# A minibinder at a strand of RPB7

A phenylalanine is the landmark of this site on RPB7, a subunit of RNA polymerase II in bilaterian animals. Its strand pairs with the first strand of an 87-residue minibinder, and its ring meets the binder's helix. All structures and outcomes here come from computational prediction, and real binding may differ.

Target sequence: MFYHISLEHEILLHPRYFGPMLSDTVRQMLFTEVEGTCTGKYGFVIAVTTIDDIGSGMVQPGRGFVLYPIKYKAIVFRPFKGEVLDAIVSQVNKIGLFCEIGPMQCFISRHVSRATGLGSRLFFLVF

Starting binder: GKRIPVVFFYDEGDEDAEVMIDSIVDGNTVDAKVYVDDGDDESEFNLHVEKNGDSDDYTVTFENLSDIEINPDIVELSVEVLKVILQ

The predicted pose of the binder on its target:
Amino acid sequence: MFYHISLEHEILLHPRYFGPMLSDTVRQMLFTEVEGTCTGKYGFVIAVTTIDDIGSGMVQPGRGFVLYPIKYKAIVFRPFKGEVLDAIVSQVNKIGLFCEIGPMQCFISRHVSRATGLGSRLFFLVF
Amino acid sequence: GKRIPVVFFYDEGDEDAEVMIDSIVDGNTVDAKVYVDDGDDESEFNLHVEKNGDSDDYTVTFENLSDIEINPDIVELSVEVLKVILQ
């Protein structure tokens, strides 16, 4: 399902971006680096909703990069086995079908899925 | 390139897993980081798949990013999914 959860991410800031716009730069890097990515066990980040904390920068050995720990909240998507989801079929081929669940694609192998549809556009899927 | 997130479940014999693919398509190539959660362990690997010409000829590069062995059937199914993405 879709979940609204708290997450953490570290931004590595190049020294060229030090200055009065540092906070804006870090915020933009966060959005660019996390939205649309997979966070492992938490699933796919759909959208950042809030930035809760931009921590103190930690100067890294070497070239003077600074590491900023960020605490933020996001809407994530992670389906679990046994969930029933509304989906739109996007492609059918020899190994299974691809469908869209909101902004995300799911693959369902030929012999695992059960789908019930109204026409060709909306199905209930059981993982 | 175009980012395409994919999820699927693997359920074969005594093994099941949720597989999450974070892929980026650029022309005839896709680069993907694949996350596997089998309930007990979390693992990850990289795949690079390149379509060679107009035929079903692909070059596949695999890199295990984890300390544990990845189920080769999961790797194979992930590759097949990425091949479909490249079609």

The landmark is the target's F107. At the outset, binder P5 and V7 form backbone hydrogen bonds with target Q105 and F107, while binder V81 rests against target F98 and F107. Binder strands 2 and 3 cover the target's C38–K41 loop, and acidic binder residues pair with target R78 and K81. Each variant is made from the best design so far, the incumbent, and compared with it.

Variant 1. K33W is predicted to make binding stronger. The lysine, on binder strand 3, has no lasting contact with the target, whereas the tryptophan lies against target C38 and G40. Glycine leaves the loop's backbone exposed, and a broad, flat ring is plausibly a good cover for it. Nearby, binder M20 gains target G43, and binder Y35 trades C38 for K41. The variant becomes the incumbent.

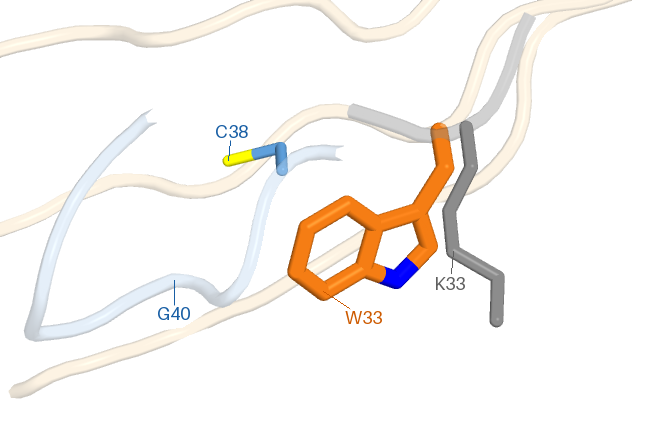
K33W beside target C38 and G40, with the old side chain in gray, the new one in orange and target residues in blue. Here and below, any dashes link polar atoms that lie close in one sampled model; some don't hold up in repeat predictions, and the text doesn't count them.

Variant 2. Should Y35L be made, recognition of the target is expected to deteriorate. The tyrosine, also on strand 3, spans target G40 and K41, but leucine reaches only G40. Binder W33 also loses G40, and binder M20 loses G43. The ring may therefore both cover the loop and brace its neighbors. Y35 stays.

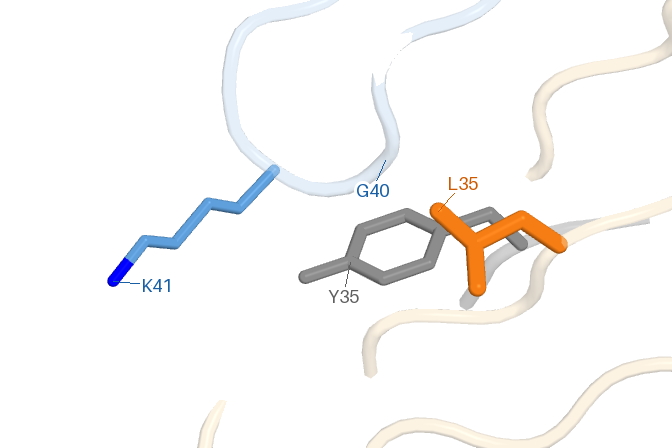
Y35L with target G40 and K41.

Variant 3. With F8L/D16G/Y35F, the binder underperforms the incumbent in the model. Leucine at position 8 of strand 1 still meets target F107, and phenylalanine at 35 still meets G40 and K41. The clearest change is on strand 2, where glycine gives up the salt bridge from D16 to target K81. That loss is a reasonable suspect, but the three mutations cannot be judged separately. None is kept.

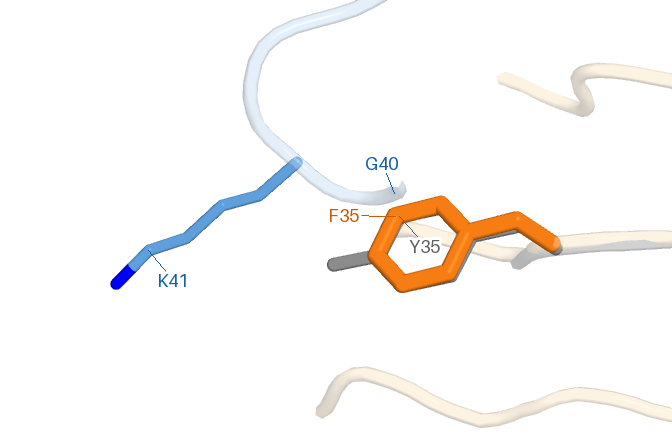
Y35F with target G40 and K41.

Variant 4. All told, the Y35T/V81W variant is predicted to bind the target far more weakly. The model cannot place it reliably, so only the old contacts offer guidance. Threonine removes the ring that covers target G40 and K41, while tryptophan puts a much larger group where the helix meets target F98 and F107. Either lost coverage or crowding could be responsible. The incumbent stands.

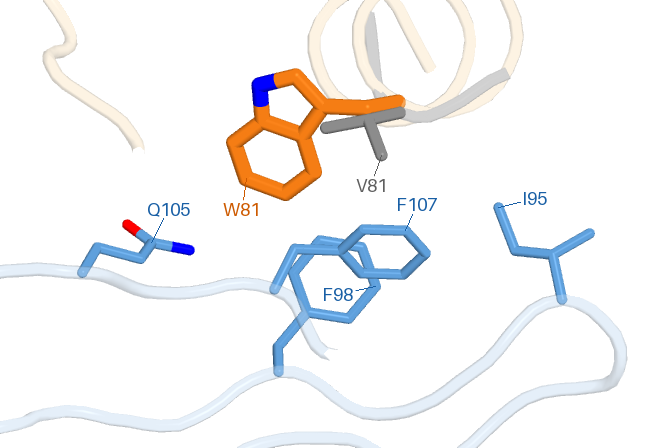
V81W among target I95, F98, Q105 and F107.

Variant 5. R3Q/V7I/F9Y makes predicted binding much weaker, and no dependable arrangement of the complex emerges. All three mutations fall on strand 1. In the incumbent, R3 lies along target G36 and T37, V7 touches P79 and C106 while bonding to the F107 backbone, and F9 sits against P79, F80, K81 and V126. An extra carbon at 7 or a hydroxyl at 9 might be hard to accommodate in such close quarters, though the cause remains open. The variant is discarded.

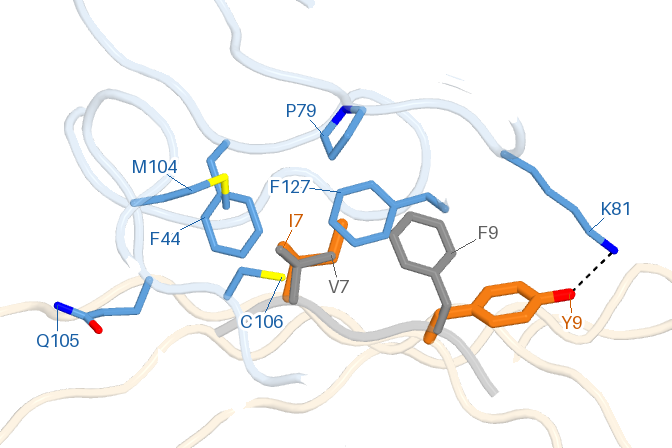
V7I and F9Y with target F44, P79, K81, M104, Q105, C106 and F127.

Variant 6. Should R3K/V6E be made, recognition is expected to deteriorate sharply. Again the binder's position is uncertain. Lysine preserves the charge of the arginine beside target G36 and T37. Glutamate replaces a valine that only grazes target F44, Q105 and F107, but it brings a charge, and a weaker preference for sheet structure, into the pairing strand. This makes V6E the likelier cause on chemical grounds, although it is not tested alone. Both mutations are dropped.

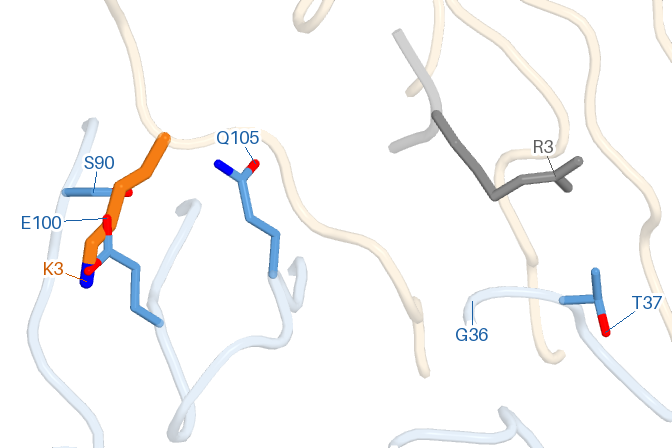
R3K, with the variant laid onto the earlier design's pose, near target G36, T37, S90, E100 and Q105.

Variant 7. Assessed with E18A, the binder falls short of the incumbent in predicted binding. The glutamate, on strand 2, forms a salt bridge with target R78 and a hydrogen bond to the backbone of K81. Alanine makes neither and touches P79 and F80 instead, while binder V84 loses target I95. A methyl group appears too small to replace what the longer side chain supplies. E18 remains for this round.

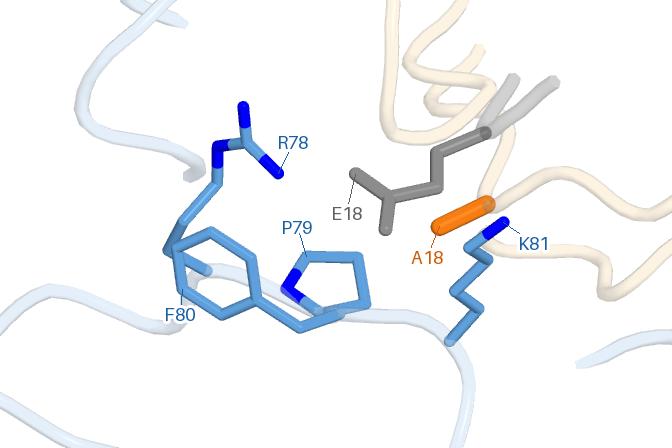
E18A with target R78, P79, F80 and K81.

Variant 8. The R3F variant is computed to bind more weakly overall. Arginine, early in strand 1, runs along target G36 and T37, whereas phenylalanine keeps only T37. Farther off, binder F9 gains a backbone hydrogen bond to target S109, and binder V84 loses I95. A long, flexible side chain may follow this stretch of loop better than a rigid ring does. R3 is retained.

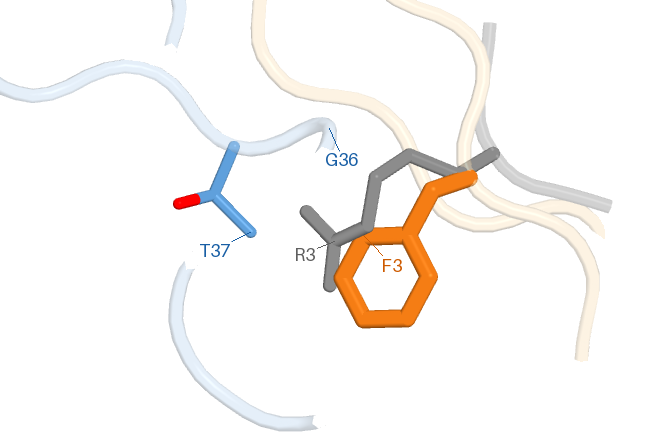
R3F beside target G36 and T37.

Variant 9. E80D strengthens binding in the prediction. On the binder's helix, glutamate leans against target I95, and the shorter aspartate scarcely reaches it. Elsewhere, binder E18 adds close contact with target R78. Withdrawing a charge from a hydrophobic neighbor could help, but the contacts do not clearly explain the gain. D80 joins the incumbent.

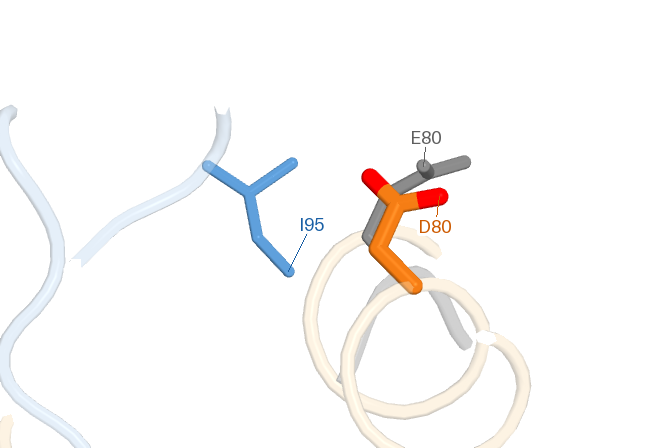
E80D beside target I95.

Variant 10. Should E15V/V81I/I85F be made, modelled recognition deteriorates greatly. The prediction settles on no trustworthy complex. In the incumbent, neither E15 on strand 2 nor I85 on the helix has a persistent target contact, while V81 meets target F98 and F107. The variant removes a charge and enlarges two helix side chains, and the old contacts do not reveal which change matters. It is set aside.

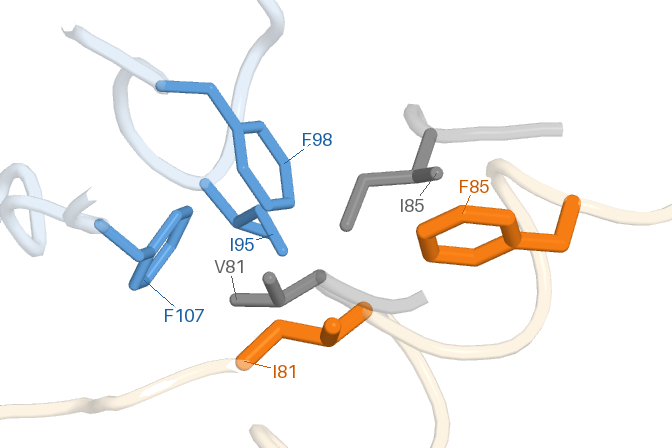
V81I and I85F with target I95, F98 and F107.

Variant 11. With V6I/F8Y/E18L, the binder is predicted to outperform the incumbent. Isoleucine at 6 settles against target Q105, which valine only brushes, and tyrosine at 8 keeps the contact with F107. Leucine at 18 gives up the salt bridge to target R78 but lies against both R78 and P79. Binder Y35 gains a hydrogen bond to the K41 backbone, and binder M20 loses R78. Taken with E18A, this suggests that position 18 needs enough length to engage R78 but can do without a charge. The three mutations share the credit and are all carried forward.

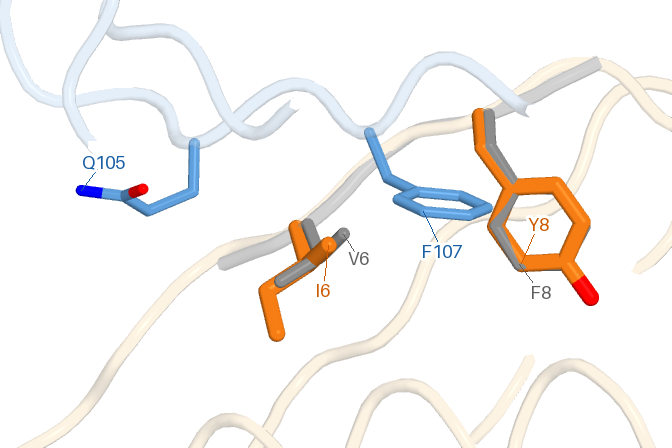
V6I and F8Y with target Q105 and F107.

Variant 12. On balance, the V81I/I85F variant is expected to bind more strongly. Isoleucine at 81 maintains the contacts with target F98 and F107. At 85, where isoleucine hardly reaches F98, phenylalanine rests against both F98 and Q105. Fuller hydrophobic coverage plausibly outweighs the loss of the hydrogen bond from binder Y35 to target K41. The same pair fares badly in variant 10, so either E15V does the harm there or the pair depends on the mutations of variant 11. Both mutations enter the incumbent.

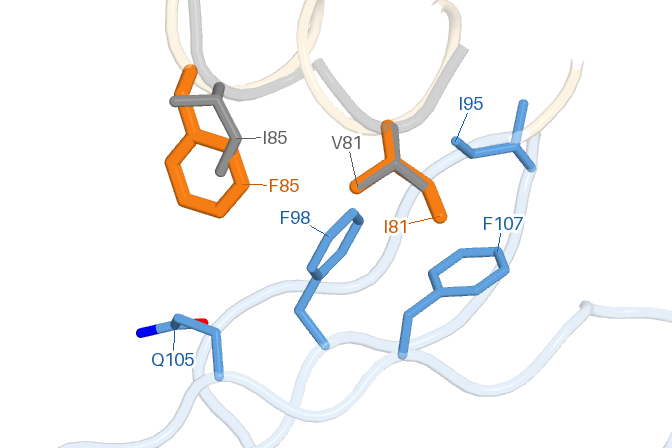
V81I and I85F with target I95, F98, Q105 and F107.

Variant 13. L77Y leaves predicted binding about the same. Leucine, on the helix, contacts target F107, while tyrosine instead forms a hydrogen bond with S109 and lies against R110. Strand 1 adjusts as well: the backbone bond of binder P5 moves from target Q105 to F107, and binder I6 shifts its contact likewise. The gains and losses seem to cancel, and the incumbent keeps L77.

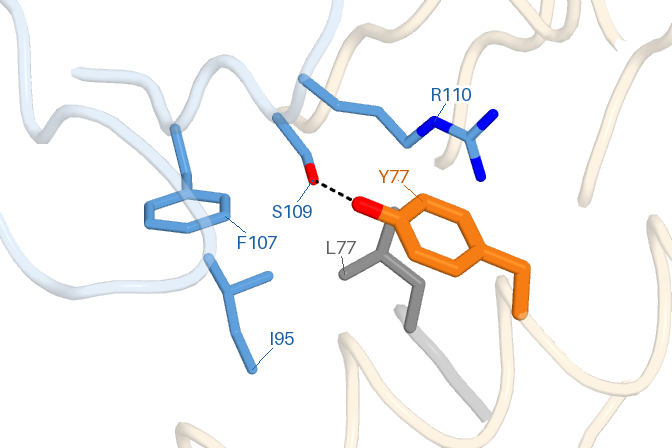
L77Y with target I95, F107, S109 and R110.

Variant 14. Should P5L be made, recognition is predicted to suffer heavily. Leucine preserves proline's contacts with target F44 and M104 and its backbone bond to Q105, and even adds G36. The losses lie elsewhere: binder V7 loses M104, L18 loses P79 and F85 loses Q105. The compact, rigid proline may seat strand 1 in a way that supports the rest of the interface. P5 stays.

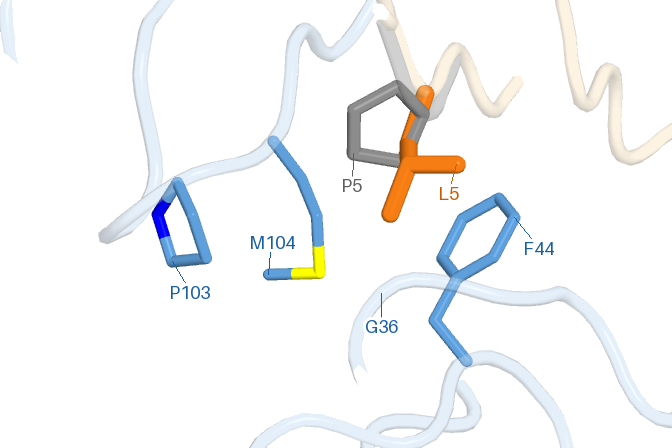
P5L with target G36, F44, P103 and M104.

Variant 15. Assessed with D22S/F85L, the binder falls far below the incumbent in the model. Aspartate on strand 2 touches target T37 and C38 and forms a hydrogen bond with the C38 backbone, whereas serine only skims the loop. Leucine at 85 has no stable contact in place of those with F98 and Q105. New hydrogen bonds from binder R3 to the backbone of target T32 and E35 evidently do not compensate. With two regions loosened together, neither mutation can be singled out, and both are rejected.

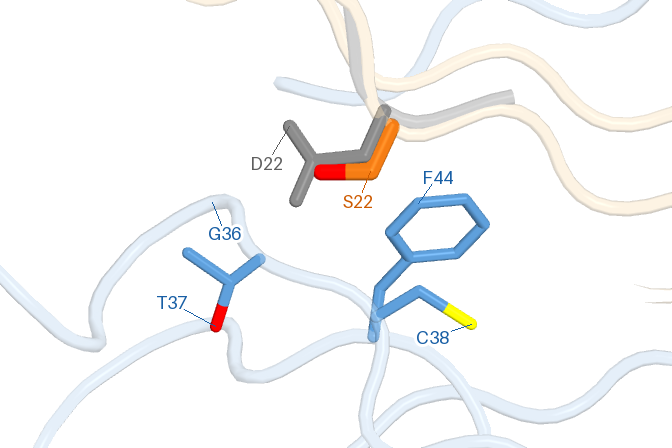
D22S with target G36, T37, C38 and F44.

Variant 16. All told, the D16G/L77F variant is computed to bind much more weakly. Its placement on the target is unresolved. Glycine removes the salt bridge to target K81 and makes the backbone more flexible, while phenylalanine enlarges the residue beside target F107. D16G also features in the weaker variant 3, and a ring at 77 is tolerated in variant 13, so suspicion leans toward D16G without proof. The incumbent is unchanged.

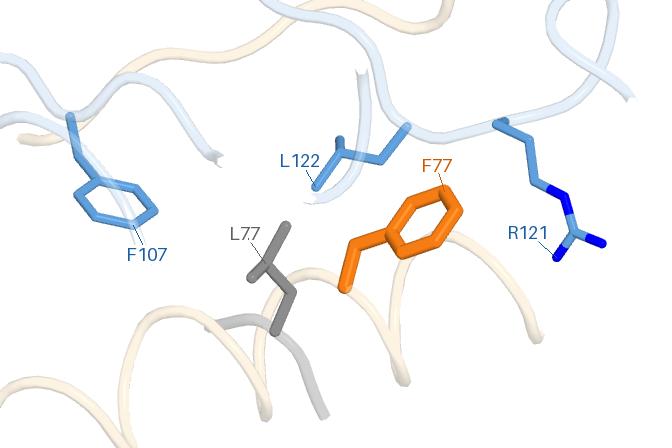
L77F with target F107, R121 and L122.

The best design overall is variant 12, which carries V6I/F8Y/E18L/K33W/E80D/V81I/I85F. It is predicted to bind far better than the starting design, and its interface is modelled with confidence.

Final binder: GKRIPIVYFYDEGDEDALVMIDSIVDGNTVDAWVYVDDGDDESEFNLHVEKNGDSDDYTVTFENLSDIEINPDIVELSVDILKVFLQ

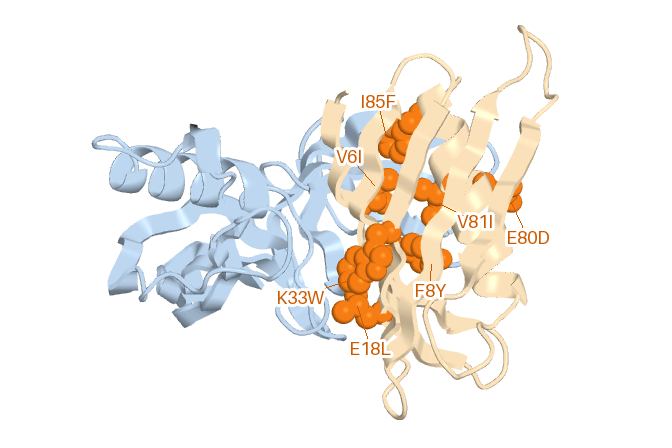
The whole final complex, with the target in pale blue, the binder in pale orange and side chains that differ from the start as orange spheres.

The predictions favor a binder whose first strand pairs with the backbone of target Q105 and F107. The best design has proline at 5 against target F44 and M104, branched hydrophobic residues at 6 and 7, and aromatic rings at 8 and 9, beside F107 and P79–K81 respectively. On the helix, the favored combination is L77, I81 and F85 over target F98, Q105 and F107, with the shorter acid, aspartate, at 80.

Over the target's C38–K41 loop, the predictions favor flat rings at binder positions 33 and 35, accompanied by M20 and by D22 bonded to the C38 backbone. Arginine suits position 3. The best design answers target K81 with D11 and D16, and target R78 with D37 and a leucine at 18.

The single mutations argue against leucine at 5 or 35, alanine at 18 and phenylalanine at 3. A charge at 6, glycine at 16, tryptophan at 81 and smaller side chains at 22 and 85 also warrant caution, though these appear only in combinations predicted to weaken binding.